# Side-chain swaps in a minibinder against a tetratricopeptide repeat protein

The target was a tetratricopeptide repeat protein from the TACK group of archaea: MSESIELLLKNAQILLNLGNPKEALVLYEKVLFQEPTHKEALLKKGHVLGKLGKYENTIDCYDAVIQQDSGNLLAYLNKGLAHHYVGECDVAIRCFDMVLDSKPNNTTALYNKASSLVKSGRFDEGLGLLSDVIQLDASFKEKAKFDVDFQHIKKLTEFKKITV

The starting design was a 74-residue minibinder: SYARFALDLDGDDDGDEELSMDKALFKLAELLRTGDIDEAKQYYELIKKNADKGDEIARAQFAILEKVYEKKVQ

In silico complex, binder last:
């Protein structure tokens, strides 16, 4: 007899909150065995895999969400971030642009796009977006100062100006 | 940082959401992980006082968390 999806999802959330992400993944897989397109299970699985550094599997989860919900901005945001971490910056930027086409002032998508632009060597474009996100929300100033993605450009005059 | 994966899109806020048995159990589990034992005790006692209001799944989850809680306070 298969376990109920409600039970599996609630137990998986308990395991995540207890700090047992690998055990939670087993339960999300059981949900997906019963309902392969279950959106919550795919979103949760993708999030856990991304935090574990399993970026190709992360992308697969969010692609499955997008196939059934092509307007899912959270899925595009996190898919883009997975591509960013594996060094596929152009793909990442296209994913973040899907979010920004709908929410032009989304600070997380702007920040992540700026990070991918800098990572790909497009410094002027990336610094321009970073300045924009700091103007929208000044808390990103400190975040950018200590972000490893900007570490190699911290001595640039333009970076210093926008992070004073 | 590698920990930038989001659970929601900007500005989602559930600030006046009622505390349910499921949310109390989820919060207790989180507090046991982080070692916030004084706050965990508050949720543990709240859930225990209201145990008969939970369904069978909630009571089974509480039994698991009760064992974790007892180990943490020893």
């Amino acid at each position: 007899m298969s376990e109920s999806i409600e039970l599996l999802l609630k137990n998986a959330q308990i395991l995540l909150n207890l700090g047992n992400p690998k055990e939670a993944l087993v339960l999300y897989e059981k949900v997906l065995f019963q309902e392969p397109t279950h959106k919550e299970a795919l979103l949760k699985k993708g999030h856990v895999l991304g935090k574990l550094g399993k970026y190709e599997n992360t992308i697969d989860c969010y692609d499955a969400v997008i196939q059934q919900d092509s307007g899912n901005l959270l899925a595009y945001l996190n898919k883009g971030l997975a591509h960013h971490y594996v060094g596929e910056c152009d793909v990442a930027i296209r994913c973040f642009d899907m979010v920004l086409d709908s929410k032009p002032n989304n600070t997380t998508a702007l920040y992540n796009k700026a990070s991918s632009l800098v990572k790909s060597g497009r410094f002027d474009e990336g610094l321009g977006l970073l300045s924009d996100v700091i103007q929208l929300d000044a808390s990103f100033k400190e975040k950018a100062k200590f972000d490893v993605d900007f570490q190699h450009i911290k001595k640039l005059t333009e970076f210093k100006k926008i992070t004073v | 940082s590698y920990a930038r994966f989001a659970l929601d899109l900007d500005g989602d806020d559930d600030g006046d959401e009622e505390l349910s048995m499921d949310k109390a159990l989820f919060k207790l589990a989180e507090l046991l992980r982080t070692g916030d034992i004084d706050e965990a005790k508050q949720y543990y006692e709240l859930i225990k006082k209201n145990a008969d209001k939970g369904d069978e799944i909630a009571r089974a989850q509480f039994a698991i968390l009760e064992k974790v809680y007892e180990k943490k306070v020893q």

Every structure and binding outcome described here was computed by a predictive model, and none was measured.

The site had two parts. The binder's N-terminal loop ran across target helices bearing H47, N78, L81, Y85 and T108, while its helices 1 and 3 lay against target K10, I14, N17 and L18. Each variant was made from, and compared with, the best design so far, called the incumbent.

## L9→M, R33→K and I57→R

The binder carrying L9→M, R33→K and I57→R was predicted to underperform the incumbent. Loop residue L9 had rested on target L73 and K103, R33 in helix 1 had hydrogen-bonded to the backbone of target N17, and I57 in helix 3 had covered target L7 and K10. An arginine beside that lysine may have been repelled, but the variant could not be placed reliably, and no single swap could be blamed.

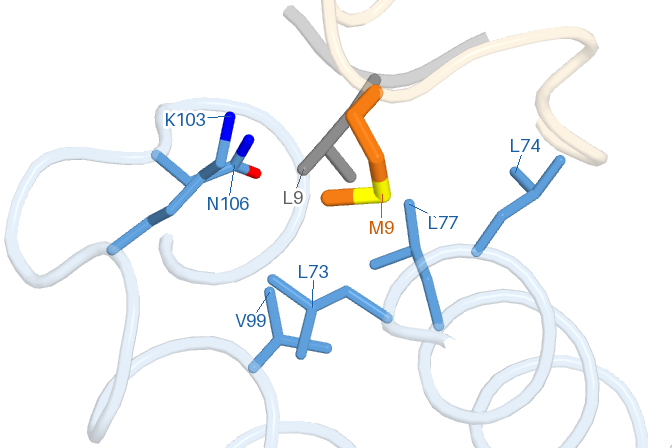
L9→M near target L73 and K103, with the old side chain gray, the new one orange and target residues blue. Throughout, dashed lines are the polar contacts of just the one model drawn; the text follows the consensus of the predictions, so the two can differ.

## Y2→R, R4→E and L9→P

Together, Y2→R, R4→E and L9→P weakened predicted binding. In the incumbent's loop, Y2 lay against target Y85, R4 formed salt bridges with target D147 and D149, and L9 met target L73. No dependable pose emerged afterward. Proline restricts the backbone and the other swaps altered charge, so several causes were plausible.

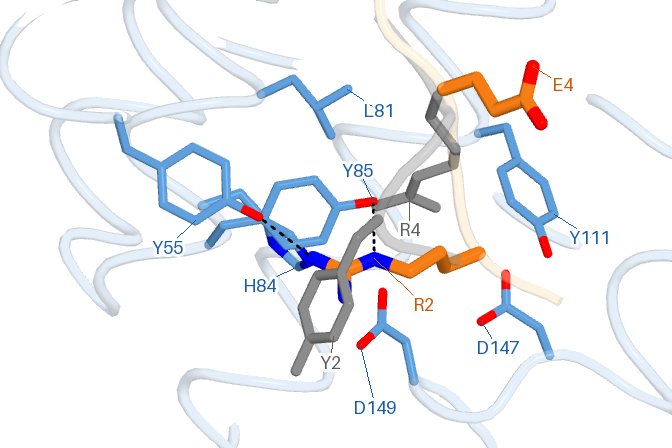
R4→E and Y2→R, with target Y85, D147 and D149.

## Y2→E

With Y2→E alone, the binder was a predicted hit comparable to the incumbent, which stayed. The tyrosine's packing and backbone hydrogen bond with target Y85 gave way to a glancing contact with target K51. An aromatic ring at this loop position therefore seemed dispensable.

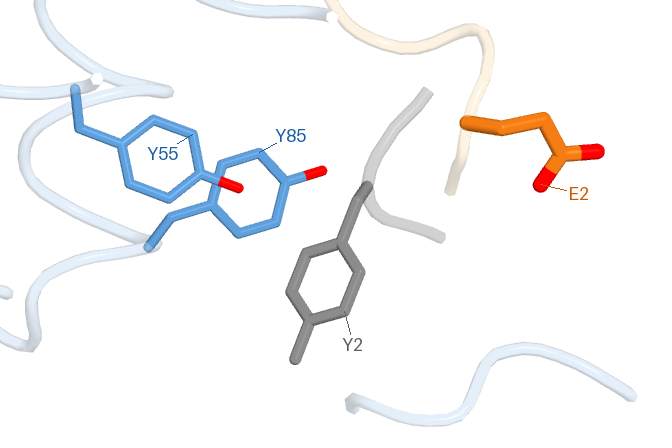
Y2→E, with target Y55 and Y85.

## L7→T and R33→S

L7→T with R33→S likely made a poorer binder than the incumbent, according to the prediction. Binder L7 had leaned on target H47, and binder R33 had reached target N17, L18 and G19. The shorter replacements may have given up contact at both parts of the site, although the modelled complex was too uncertain to confirm this.

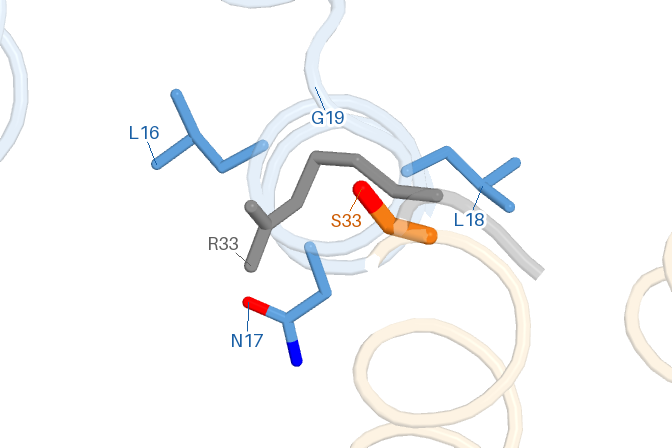
R33→S, with target N17, L18 and G19.

## A29→W

The variant carrying A29→W fell below the incumbent in computed binding. This helix 1 alanine sat against target I14, N17 and L18, and with tryptophan there the binder found no convincing placement. A small residue in an interface does not always mark a cavity: the space probably suited a methyl group and could not take an indole ring.

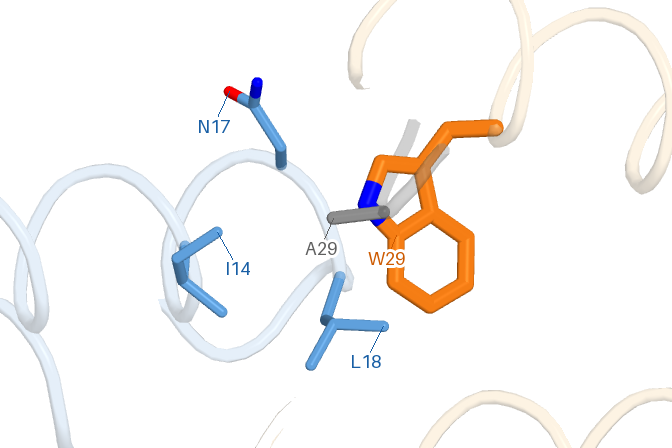
A29→W laid onto the earlier design's pose, with target I14, N17 and L18.

## R4→D

R4→D had essentially no effect on predicted binding and was not adopted. The arginine had paired with target D147 and D149 and hydrogen-bonded to target H84, Y85 and S115, whereas the aspartate only grazed target L81. The contacts did not explain such tolerance. One possibility was that these polar interactions barely repaid the cost of stripping away water.

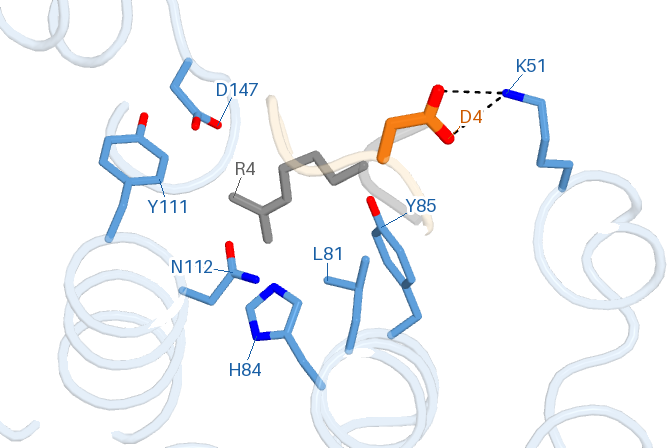
R4→D, with target L81, H84, Y85 and D147.

## D10→N, S20→A and D22→E

The binder with D10→N, S20→A and D22→E was a weaker predicted hit than the incumbent. Loop residue D10 had hydrogen-bonded to target T107 and T108, including their backbone, and D22 in helix 1 had formed a salt bridge with target K10. Binder S20 had no lasting partner. Either polar contact might have suffered, but the new pose was too doubtful to tell.

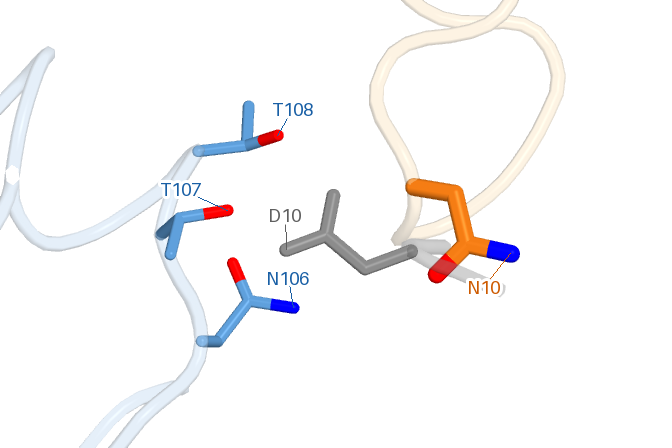
D10→N, with target N106, T107 and T108.

## L7→F and L65→I

L7→F and L65→I gave what was expected to be a poorer binder than the incumbent. Binder L7 had touched target H47, while L65 in helix 3 had covered target I14 and L18. Both swaps kept hydrophobic character while changing shape, which suggested a problem of fit, though there was no trustworthy pose in which to locate it.

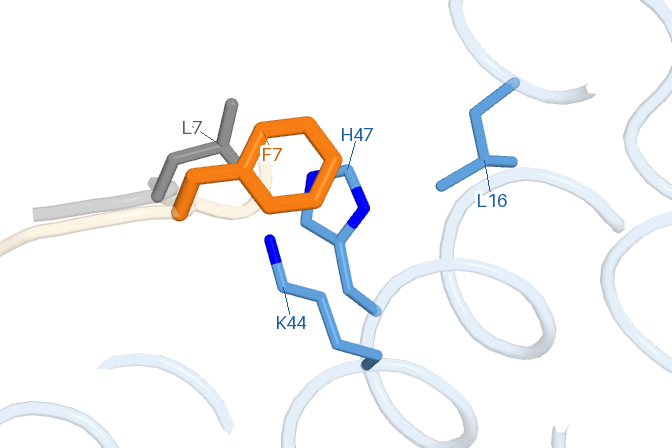
L7→F, with target K44 and H47.

## D10→N

Carrying only D10→N, the binder was predicted to underperform the incumbent by a wide margin. The hydrogen bonds to target T107 and T108 could no longer be assessed, because the whole placement became uncertain. Asparagine is about the size of aspartate, but it lacks the charge and replaces an acceptor oxygen with a donor group. The target's hydroxyls and backbone amides probably favored a carboxylate. Why the earlier triple swap containing D10→N lost less was unclear.

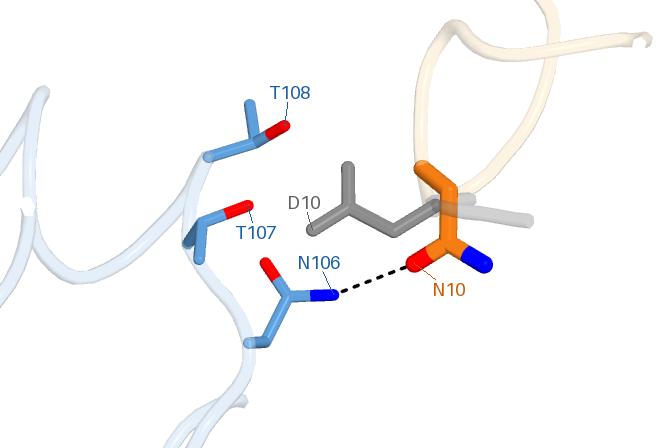
D10→N beside target T107, T108 and neighboring N106.

## A3→L and R4→D

A3→L with R4→D improved predicted binding, and this variant became the incumbent. Where the alanine had only brushed target Y85, the leucine nestled among target L81, H84, Y111 and N112, and its backbone hydrogen-bonded to Y85. Binder D4 exchanged the arginine's network for a salt bridge with target K51.

Because R4→D alone had been neutral, the gain probably came from the leucine burying more surface, either by itself or in cooperation with the aspartate.

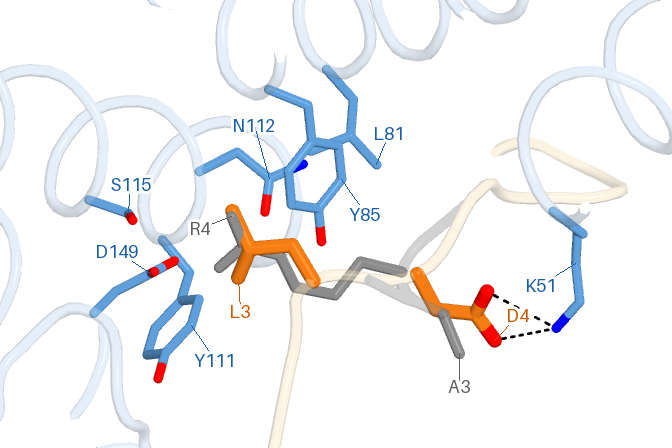
A3→L and R4→D, with target K51, L81, Y85, Y111 and N112.

## A6→F

With A6→F, the binder was modelled as a weaker hit than the incumbent. This loop position kept its backbone hydrogen bond to target N78, and the ring added packing against target L77, N78, L81 and T108. Binder F5 gained contacts too. However, binder L3 lost target H84, Y111 and N112, suggesting that the ring displaced something more valuable than it supplied.

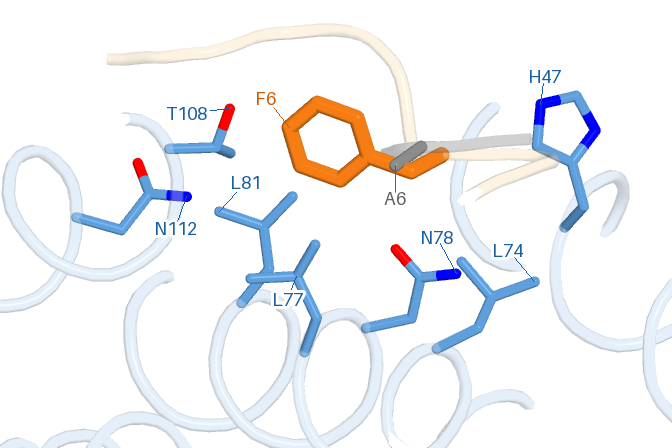
A6→F, with target L77, N78, L81 and T108.

## L3→A, F26→R and R33→K

L3→A, F26→R and R33→K were computed to give a likely much poorer binder than the incumbent. The swaps removed the leucine beside target L81 and Y111, put a charge where helix 1 met target Q13 and I14, and shortened the side chain that reached the backbone of target N17. Lost hydrophobic packing was a reasonable suspicion, but no reliable complex was available to check it.

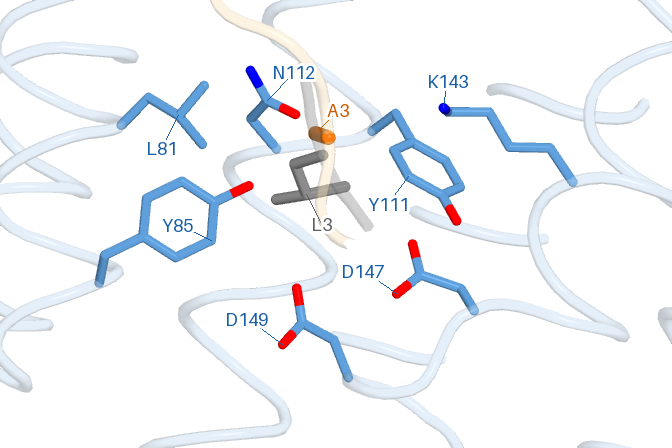
L3→A, with target L81, Y85, Y111 and N112.

## D10→E, D22→S and L28→A

The variant carrying D10→E, D22→S and L28→A fell far short of the incumbent in predicted binding, and its pose was unresolved. Glutamate kept the charge but may have overreached target T107 and T108. Serine could not preserve the salt bridge to target K10. Binder L28 had no persistent target contact, though it might have supported the fold. These effects could not be separated.

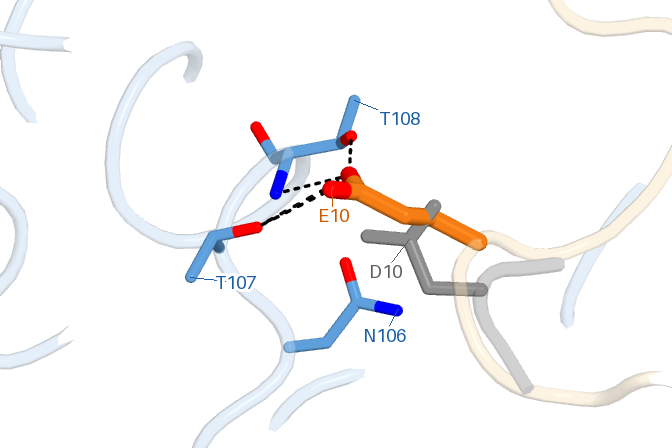
D10→E, with target N106, T107 and T108.

## D8→E, F26→L and A60→S

D8→E, F26→L and A60→S strengthened modelled binding, and all three passed into the new incumbent. Loop position 8 still only skimmed target L74. Binder L26 kept the phenylalanine's packing against target Q13 and I14, along with the backbone hydrogen bond to target N17.

In helix 3, S60 gained a hydrogen bond to target N11 as binder Q61 lost its own. Binder I64 and V68 settled against target N11 and L18 respectively, while binder D22 lost its packing against target K10. A better-seated helix 3 was a plausible explanation, but no swap was tested alone.

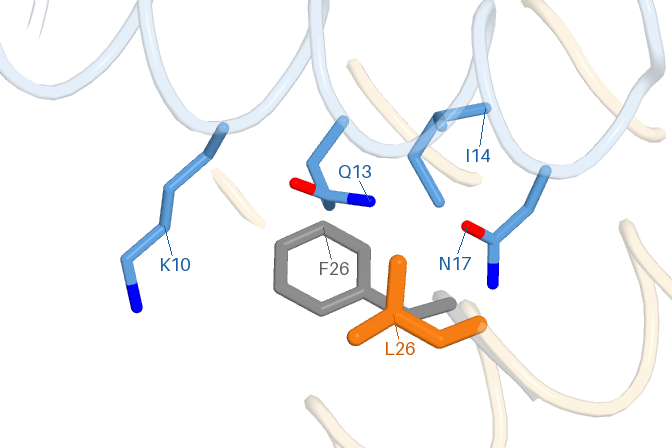
F26→L, with target K10, Q13, I14 and N17.

## S1→W, L25→M and I57→N

The binder with S1→W, L25→M and I57→N was a weaker computed hit than the incumbent. Previously loose contacts tightened: W1 made backbone hydrogen bonds with target F146 and V148, and M25 pressed against target I14. Yet N57 retained only target L7 where isoleucine had also covered E6 and K10, and binder Q61 lost a hydrogen bond to the K10 backbone. The losses along helix 3 may have outweighed the additions.

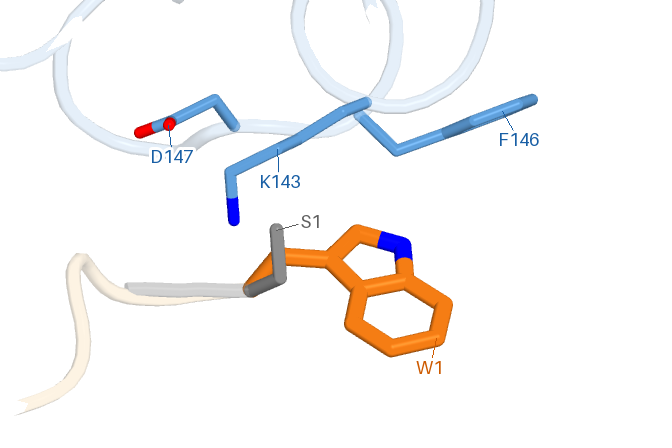
S1→W, with target K143, F146 and D147.

## Y2→E alongside L3 and D4

Y2→E, now in the altered loop, was predicted to be roughly on par with the incumbent and was not kept. Packing against target Y85 was replaced by a backbone hydrogen bond to target K143 and contact with target D147. A neutral result in both backgrounds suggested that this position could change partners at little cost.

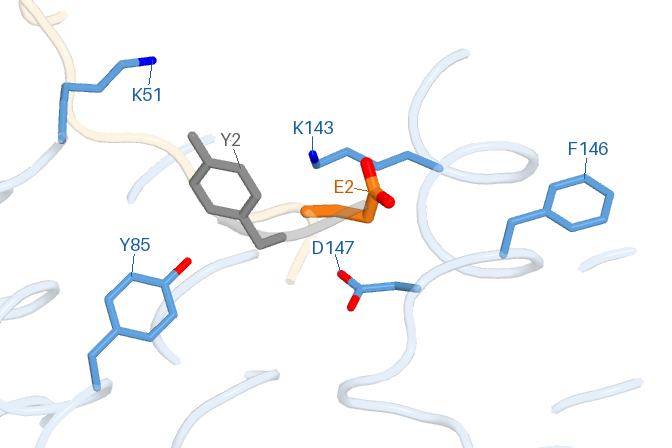
Y2→E, with target Y85, K143 and D147.

## A6→G and L26→V

The binder carrying A6→G and L26→V trailed the incumbent in predicted binding. Glycine preserved the backbone hydrogen bond to target N78 but may have made the loop more flexible. Valine scarcely reached target I14 and N17, losing the leucine's packing and backbone hydrogen bond. Being shorter and β-branched, it may have suited this helical position poorly, although either swap could have been responsible.

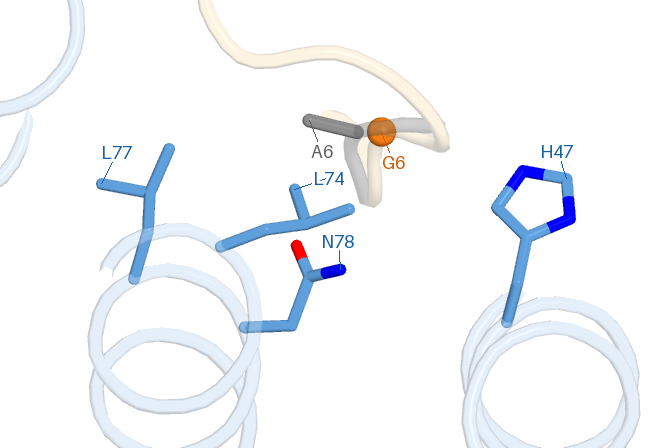
A6→G, with target H47, L74, L77 and N78.

## Y2→L, D10→H and R33→D

Y2→L, D10→H and R33→D greatly weakened predicted binding. Binder L2 made only faint contacts, H10 left target T107 and T108 for K103, and D33 still touched target L18 but lost the hydrogen bond to the N17 backbone. Given the result for D10→N alone, removing the position 10 carboxylate was a likely contributor.

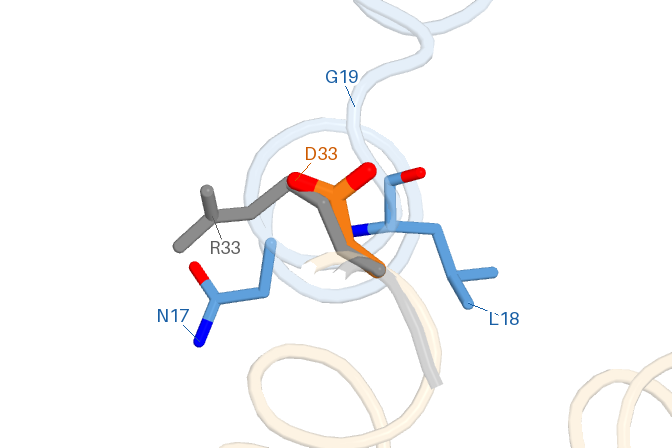
R33→D, with target N17, L18 and G19.

## L25→Y

L25→Y was predicted to make a better binder than the incumbent and was carried forward. Like the leucine, this helix 1 tyrosine hardly met target I14, so its own contacts did not explain the gain. Elsewhere, binder E56 and S60 gained packing against target L7, while binder R33 lost target G19 and binder Q61 lost its hydrogen bond to the target K10 backbone. A small shift of the helices may have been involved.

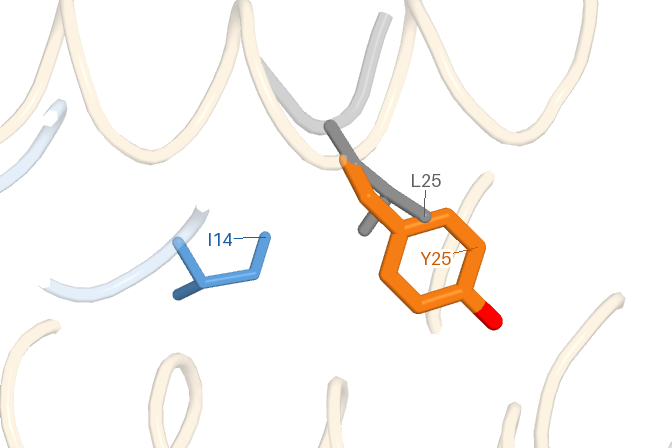
L25→Y, with target I14.

## The resulting design

The best design overall carried A3→L, R4→D, D8→E, L25→Y, F26→L and A60→S. Its predicted binding was far better than that of the starting design, and its interface was modelled with confidence.

Its sequence was: SYLDFALELDGDDDGDEELSMDKAYLKLAELLRTGDIDEAKQYYELIKKNADKGDEIARSQFAILEKVYEKKVQ

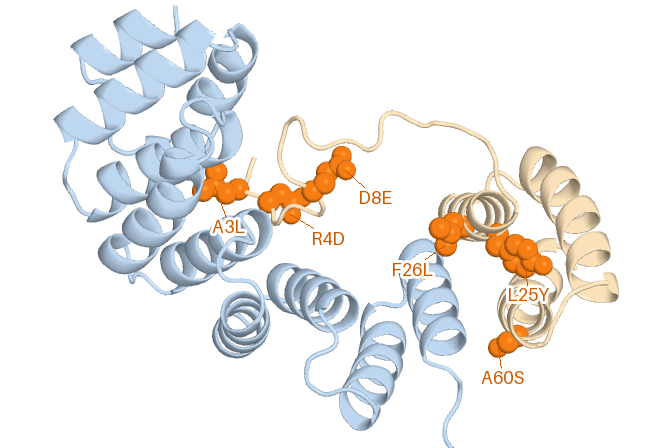
The whole final complex, with the target pale blue, the binder pale orange and the side chains that differ from the start as orange spheres.

## What this target wanted from a binder

In the binder's loop, the predictions favored leucine at position 3, against target L81, H84 and Y111, and aspartate at position 10, hydrogen-bonded to target T107 and T108. Binder F5 lay among target Y55, L81, A82 and Y85 and looked like an anchor, though it was never swapped. Binder D4 and D12 paired with target K51 and K103 respectively, while positions 2 and 4 tolerated changes of charge.

Along the helices, the favored design covered target I14 and L18 with hydrophobic side chains at binder positions 26, 29, 32, 64, 65 and 68, and target L7 with binder I57. Polar contacts bordered that patch: binder D22 with target K10, R33 with the target N17 backbone, and S60 with target N11. Most of these preferences were not tested singly. Tyrosine was favored over leucine at position 25, perhaps indirectly.

The predictions argued most directly against bulky aromatics at binder positions 6 and 29, where alanine fared better, and against losing the carboxylate at position 10. With less certainty, since the swaps came in groups, they also disfavored replacing R33 or putting a polar side chain at position 57.